# Designing a minibinder against dynein light chain

The surface of dynein light chain covered by this binder is a set of beta strands and their neighbouring loops, including the very end of the chain. It mixes aromatic and aliphatic side chains with polar and charged ones.

The target sequence: MSDRKAVIKNADMSEEMQQDAVDCATQALEKYNIEKDIAAFIKKEFDKKYNPTWHCIVGRNFGSYVTHETKHFIYFYLGQVAVLLFKSG

The starting design, a 72-residue minibinder: PLFEYVQYDPETNLWVLITEDEEVADEMRDFLKELLEEGRITALFRFVDVDEETGRTYYTIVFVLRDEGENQ

Modelled complex:
């Protein structure tokens, strides 16, 4: 009853990076309950694996995506948790 | 208020702004695009969500301030 379902809403990154983002968010949700801590974990892991500078927002709902002005990003849900992860710079 | 929701995270320099006013959101996006071209922000996103229950439209703008030494 507490299983989290991953639903990718929009992405501009390789399939490997998309899977890493989902896996990383899954690990973060197992360790942390606070959105800020979850986001910080994901950002730090991506900075380490894919070089700085990554930014992560974790929340309940950001709505439908329209446009972006960045290089790499993914927007996905893991259960009721929405994750926006992107690289700038 | 121009924005119903404003969030800033100083650790990531990330801003999240939400409004129901399309004109306010469009003006902010255009202003932030200028800042992006000037290199003063490093990312700009715009999201649109329609609440199916109420039919209200919410506009979310996400951007990141450049936080490198501006003395250079």
């Amino acid at each position: 009853m507490s299983d989290r379902k991953a639903v990718i809403k929009n992405a501009d990154m390789s399939e490997e990076m998309q899977q890493d983002a989902v896996d990383c968010a899954t690990q973060a949700l197992e360790k942390y309950n606070i959105e800020k801590d979850i986001a910080a974990f994901i950002k730090k892991e991506f900075d380490k694996k894919y070089n700085p500078t990554w930014h992560c927002i974790v929340g309940r709902n950001f709505g439908s995506y329209v446009t972006h002005e960045t290089k790499h990003f993914i927007y996905f849900y893991l259960g009721q948790v929405a994750v926006l992860l992107f690289k700038s710079g | 208020p121009l924005f119903e929701y404003v969030q800033y995270d100083p650790e990531t320099n990330l801003w999240v702004l939400i409004t129901e006013d399309e004109e306010v959101a469009d003006e902010m996006r255009d202003f932030l695009k200028e800042l992006l071209e000037e290199g003063r922000i490093t990312a700009l996103f715009r999201f649109v969500d329609v609440d199916e229950e109420t039919g209200r439209t919410y506009y979310t703008i996400v951007f990141v301030l450049r936080d490198e030494g501006e003395n250079q």

A script chose the mutations, and each step applied them to the best design so far. Every structure and every effect on binding described here came from computation, not from an experiment. The starting design could not be placed on the target with confidence.

Step 1. Once A43R+F45A+R46S+V64A was introduced, the predicted interaction with the target weakened. Three of the mutations sat in the binder's third strand and one in its fourth, and all but A43R shortened a side chain. Neither version had a reliable position on the target, so no contacts could explain the decline. The starting design was kept.

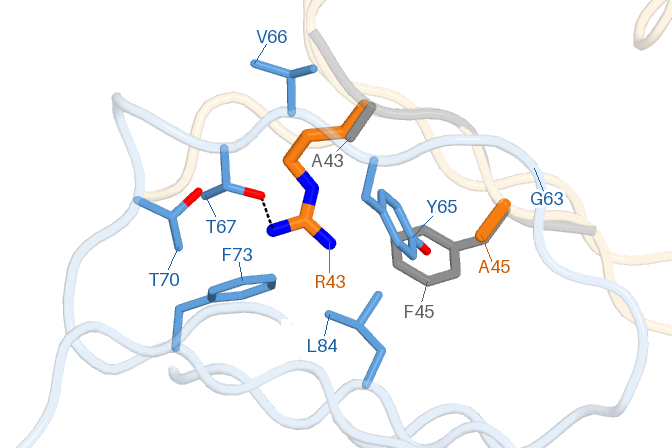
Binder mutations F45A and A43R, with the old binder laid onto the new pose, old side chains in gray, new ones in orange, and target residues including Y65, T67, F73 and L84 in blue. Here and below, any dashes link polar atoms that lie close in one sampled model; only those that persist from model to model count as bonds in the text.

Step 2. Against the target, the V64F variant was predicted to perform about on par with the starting design. An aromatic ring replaced a small branched side chain in the fourth strand, but the binder's placement stayed uncertain, so the result said little about what this position prefers. The mutation was dropped.

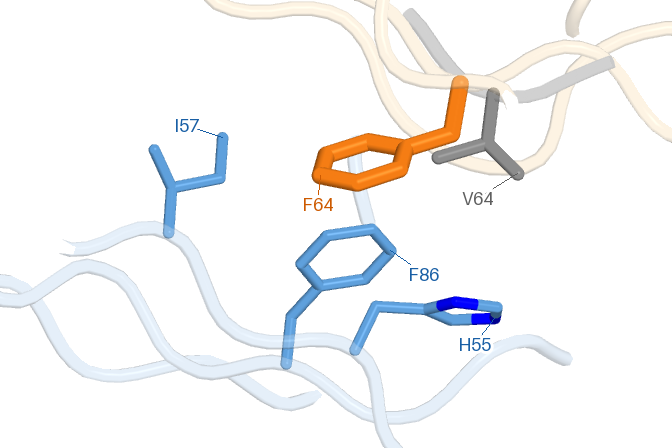
Binder mutation V64F with target residues H55, I57 and F86.

Step 3. As a result of F45L, a great deal of predicted affinity was gained. The binder now settled into a well-defined position, with the new leucine in its third strand nestled against the target's H68, T70, F73 and F86. Both phenylalanine and leucine are hydrophobic, so shape probably made the difference: the smaller, more adaptable leucine may fit a recess that a rigid ring cannot. This became the best design so far.

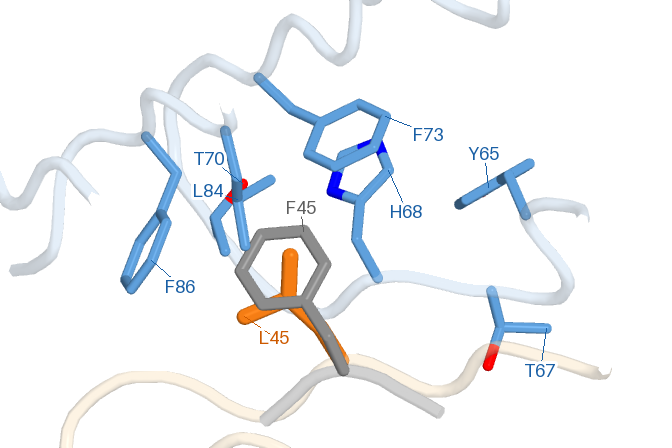
Binder mutation F45L among target residues including H68, T70, F73 and F86.

Step 4. With V64Y in place, the binder was predicted to hold the target far more loosely. The valine had rested against the target's H55 and F86, whereas the tyrosine version could no longer be placed reliably. A bulky ring probably crowded this spot. Phenylalanine had made little difference in step 2, but that design had no well-defined fit to lose. Valine stayed.

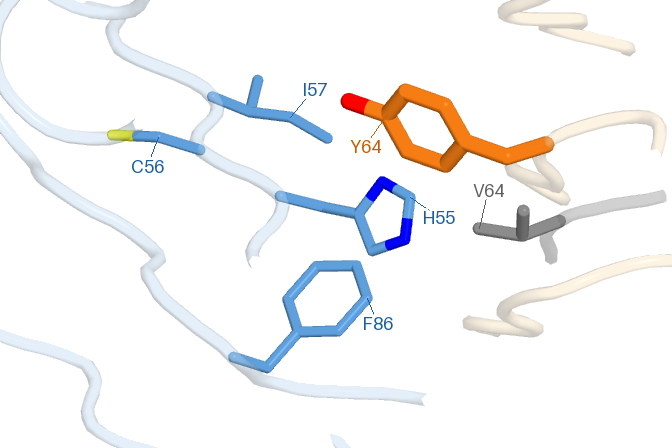
Binder mutation V64Y with target residues H55, C56, I57 and F86.

Step 5. Computationally, the binder carrying R46Y bound comparably to the best design so far. The third-strand arginine had made backbone hydrogen bonds with the target's V66 and T67 and leaned against V66. Tyrosine kept only the bond to T67. Pairing between backbones can accommodate quite different side chains, which may explain the tolerance. The mutation was not carried forward.

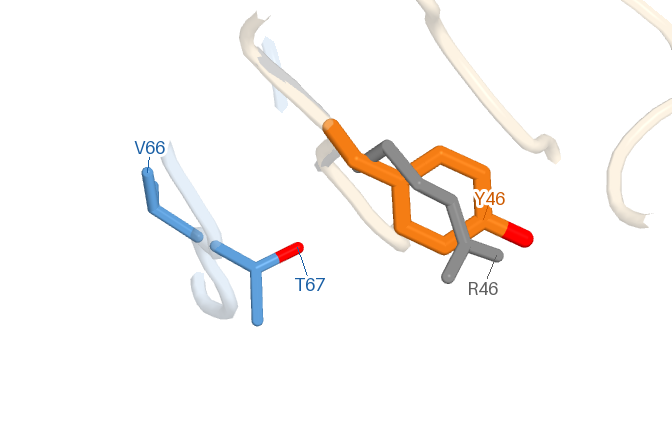
Binder mutation R46Y beside target residues V66 and T67.

Step 6. Following L14F+L36H+L44Q+V62L, the modelled complex showed severely impaired binding. The binder's L14, in the second strand, had touched the target's H55, I57 and F86, and its V62, in the fourth, had touched the target's F62 and F86. Binder residues L36 in the helix and L44 in the third strand had both lain against the target's E69, with L44 also bonding to its backbone. The variant had no dependable placement. Enlarging two side chains on one hydrophobic patch may have overfilled it, but no single mutation could be blamed, and all four were discarded.

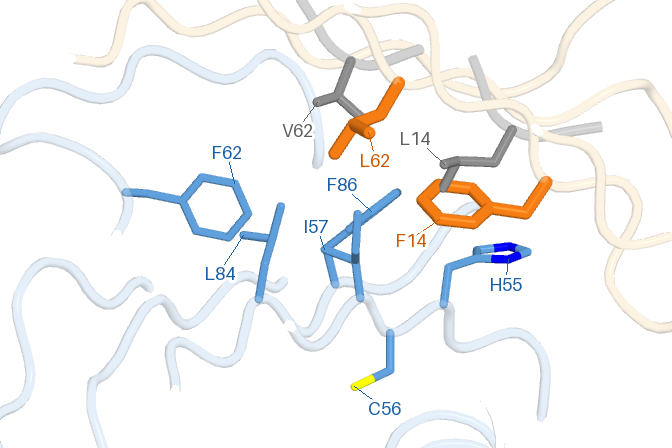
Binder mutations L14F and V62L with target residues including H55, I57, F62 and F86.

Step 7. Once V48L was introduced, the computed interaction weakened sharply. This third-strand valine had formed a backbone hydrogen bond with the target's S64 and sat against its V66. With leucine, the binder's position became uncertain. Valine branches at its beta carbon, right next to the backbone, and favors an extended strand, so the longer leucine may have upset both the pairing and the local fit. Valine was retained.

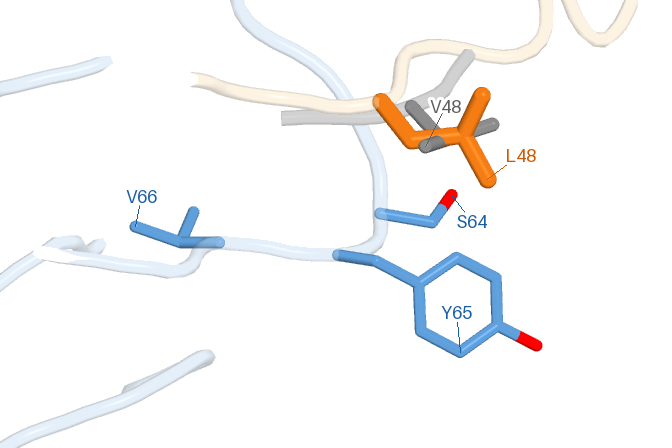
Binder mutation V48L beside target residues S64, Y65 and V66.

Step 8. The D9Q+F47W variant performed worse in the prediction than the best design so far. Position 9, in the first strand, had no lasting target contact in either form. The binder's F47, in the third strand, had nestled among the target's F62, S64, Y65, F73, Y75 and L84. Tryptophan kept F62 and L84 and reached V66, but lost the rest, suggesting that the larger ring could not seat as well. Elsewhere, a new salt bridge joined binder K33 to target E69, while binder Y5 let go of target R60. Neither mutation was tested alone, and neither was kept.

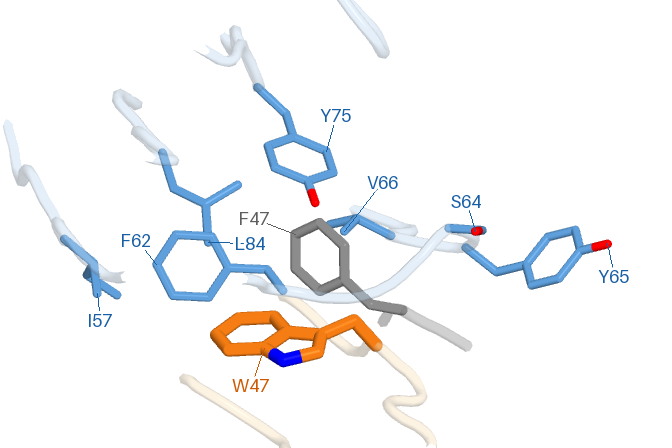
Binder mutation F47W among target residues including F62, V66, Y75 and L84.

Step 9. As a result of E20R+R29Y+L36K+R46L, predicted affinity was gained. In the binder's helix, Y29 reached the target's T67, where arginine had made no stable contact. The binder's K36 stayed against the target's E69, as leucine had, and added a hydrogen bond to the backbone of the target's G89. Binder L46 kept the backbone bond to T67 and now rested on that residue, giving up the target's V66. Loop position 20 stayed out of the interface. Binder K33 also formed a salt bridge with E69, and binder V48 switched its backbone partner from target S64 to Y65. Lysine plausibly suited a region holding both a glutamate and the target's C terminus, though the credit could not be divided. All four mutations were carried forward.

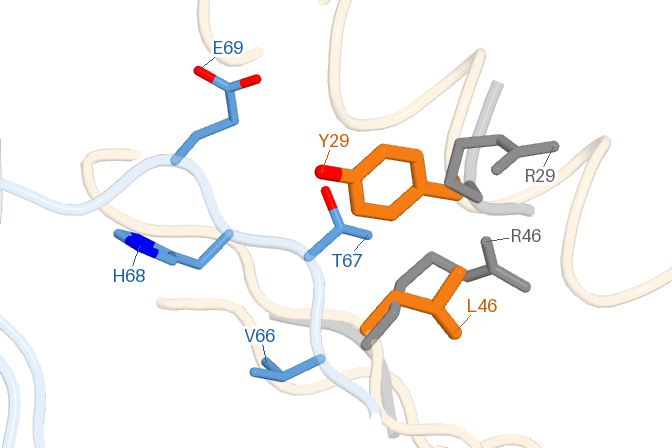
Binder mutations R46L and R29Y with target residues V66, T67, H68 and E69.

Step 10. With Q7E+E27A+E37K+V62I in place, the binder was expected to bind more tightly. In the first strand, glutamine's hydrogen bond to the target's R60 became a salt bridge from E7, while the binder's Y5 lost hold of that arginine. Binder I62 still touched the target's F62 but no longer its F86. Helix positions 27 and 37 had no persistent target contact before or after. The new charge pair was a plausible source of the gain, although it was not isolated. This became the best design so far.

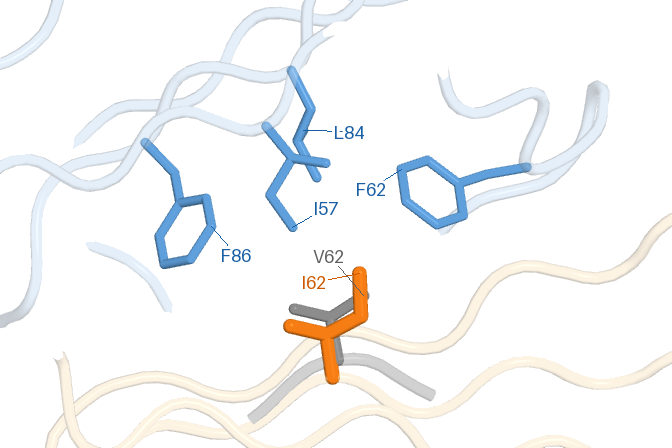
Binder mutation V62I with target residues I57, F62, L84 and F86.

Step 11. Computationally, the binder carrying K36T+T42H bound much less favorably than the best design so far. The short threonine at position 36 only grazed the target's E69 and lost lysine's hydrogen bond to the target's G89. In the third strand, H42 kept a backbone bond with G89 but merely rested against the target's S88, where threonine had made a hydrogen bond. Either loss could have loosened the grip on the target's tail, and the pair was rejected.

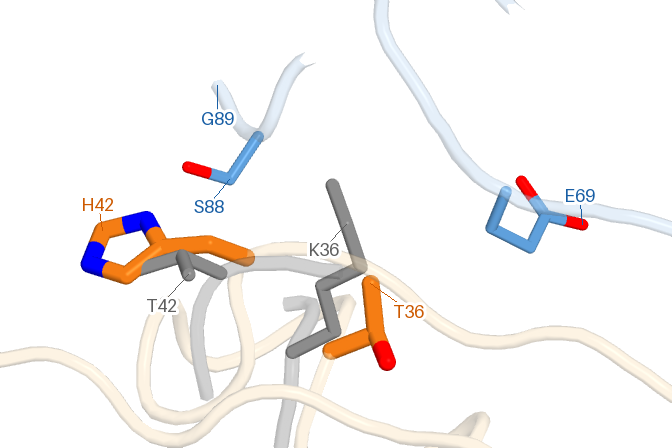
Binder mutations T42H and K36T with target residues E69, S88 and G89.

Step 12. Following Y29H+T60W, the complex showed greatly impaired binding in the model. The smaller histidine scarcely reached the target's T67, on which tyrosine had rested. In the fourth strand, tryptophan touched the target's F62 just as threonine had, adding bulk without finding a new partner. Contacts shifted elsewhere too, and binder K36 lost its bond to target G89. Weaker helix packing, crowding by the tryptophan, or both may have been responsible. Neither mutation was kept.

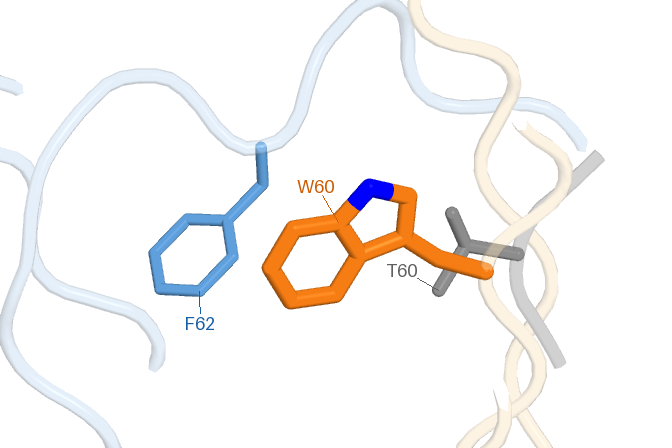
Binder mutation T60W beside target residue F62.

Step 13. Once I41V+N71P was introduced, the predicted interaction strengthened. Both positions lay in binder loops, and neither made a lasting contact with the target before or after. Binder A43 gained a contact with target S88, while binder L44 stopped leaning on target E69. A subtle change in loop shape or stiffness was possible, but the contacts did not really explain the gain. Both mutations joined the best design so far.

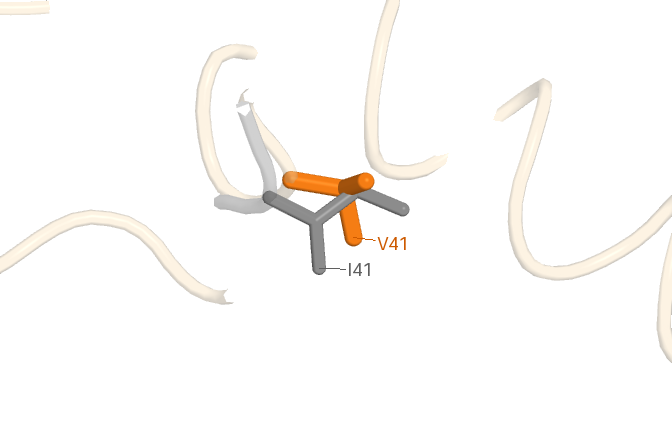
Binder mutation I41V, with no target residue near enough to be drawn.

Step 14. Against the target, the L44V+L45Y variant was computed to perform far worse than the best design so far. Valine lost the backbone bond that the binder's L44 had made with the target's E69. Tyrosine still touched the target's H68, F73 and F86 and even formed a hydrogen bond to its T70, but the binder's helix residues Y29 and K36 lost their target contacts. Together with step 3, this suggested that a ring at position 45 disturbs the surrounding fit, though L44V may have shared the blame. Both leucines stayed.

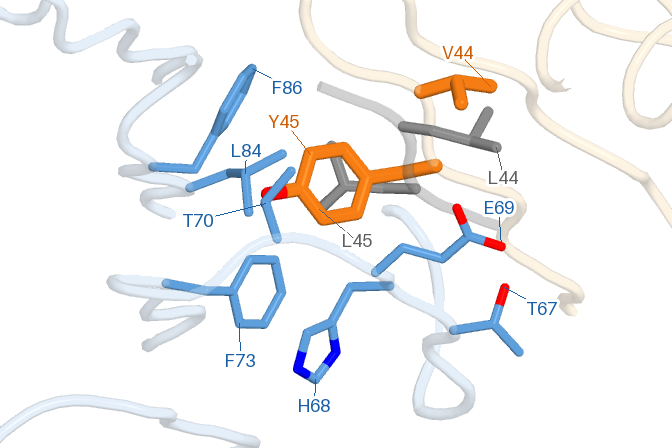
Binder mutations L45Y and L44V with target residues including H68, E69, T70, F73 and F86.

Step 15. As a result of Y29F+K36L+L46R+V48T, much predicted affinity was lost. Lacking tyrosine's hydroxyl, the binder's F29 only brushed the target's T67, and its L36 stayed against the target's E69 without lysine's bond to G89. Binder R46 and T48 preserved the backbone pairing with target T67 and Y65, and T48 added packing on Y65. However, the salt bridge from binder K33 to target E69 disappeared, as did the hydrogen bond from binder T42 to target S88. Strand pairing apparently could not make up for the lost contacts around it. The set was discarded.

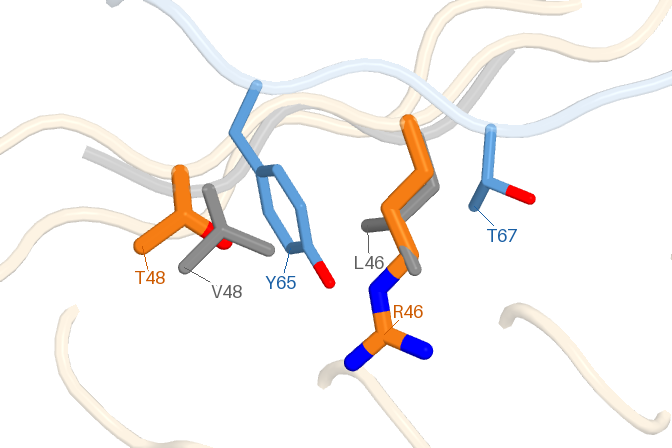
Binder mutations L46R and V48T with target residues Y65 and T67.

Step 16. With L44D in place, the modelled binder held the target much more loosely. Leucine's backbone pairing with the target's E69 gave way to a backbone hydrogen bond to the target's T70, and binder K36 lost touch with target E69 and G89. Aspartate is a poor strand former and would also bring a negative charge near E69, and either property could have displaced this end of the interface. Leucine was retained.

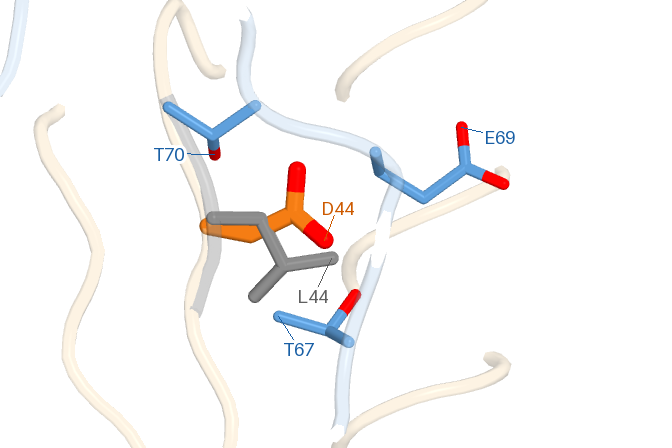
Binder mutation L44D with target residues T67, E69 and T70.

Step 17. Computationally, the binder carrying A43W+D49H+I62V+V64T bound far less favorably than the best design so far. In the third strand, A43 had fitted against the target's F86 and S88, and D49 against its F62 and G63. In the fourth, I62 had touched the target's F62, and V64 its H55 and F86. The variant could not be positioned with confidence. Tryptophan in an alanine-sized space was a natural suspect, and valine had been tolerated at position 62 earlier, but the effects could not be separated. None of the four was kept.

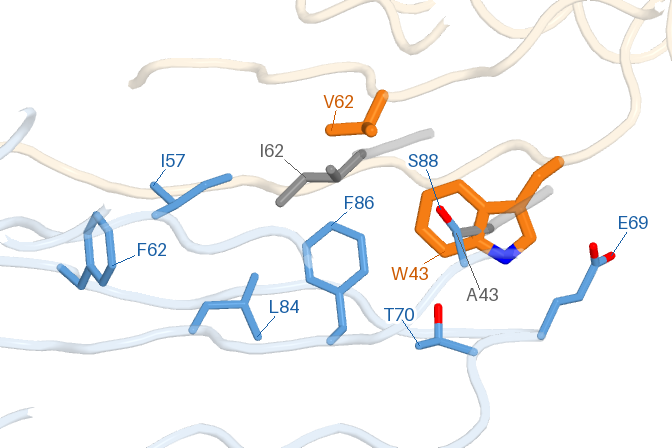
Binder mutations A43W and I62V with target residues including I57, F62, F86 and S88.

The best design overall was the one from step 13, carrying Q7E+E20R+E27A+R29Y+L36K+E37K+I41V+F45L+R46L+V62I+N71P. It was predicted to bind far better than the starting design, with a confidently modelled interface.

Its sequence: PLFEYVEYDPETNLWVLITRDEEVADAMYDFLKELKKEGRVTALLLFVDVDEETGRTYYTIIFVLRDEGEPQ

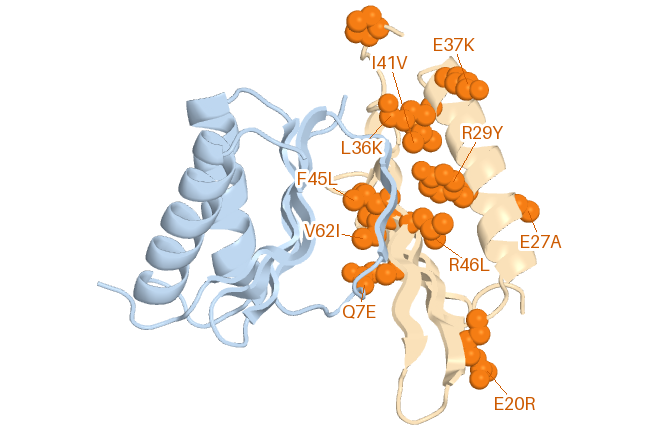
The whole final complex, with the target in pale blue, the binder in pale orange, and side chains that differ from the start as orange spheres.

For this target, the predictions favored a binder strand, here positions 42 to 49, that paired its backbone with the target's Y65, T67, E69 and G89. Two hydrophobic side chains on that strand anchored the interface: leucine at 45, against the target's H68, T70, F73 and F86, and phenylalanine at 47, against its F62, V66, F73, Y75 and L84. F45L was the only gain traced to a single mutation. The favored strand also had leucine at 44, valine at 48 and a small alanine at 43, while position 46 appeared more tolerant. Alongside it, the binder's modestly sized L14, T60, I62 and V64 covered the target's H55, I57, F62 and F86.

Around that core, the predictions favored complementary partners, though the evidence came from grouped mutations. These were glutamate at binder position 7 for the target's R60, lysines at 33 and 36 for its E69 and C terminus, threonine at 42 for its S88, and tyrosine at 29 against its T67.

The predictions mostly disfavored extra bulk where the fit was already close. Tyrosine at binder position 64 and leucine at 48 were each very costly alone, as was the charged aspartate at 44. Aromatic rings at 45 also fared poorly, and tryptophan at 43, 47 or 60 appeared only in combinations with weaker predicted binding.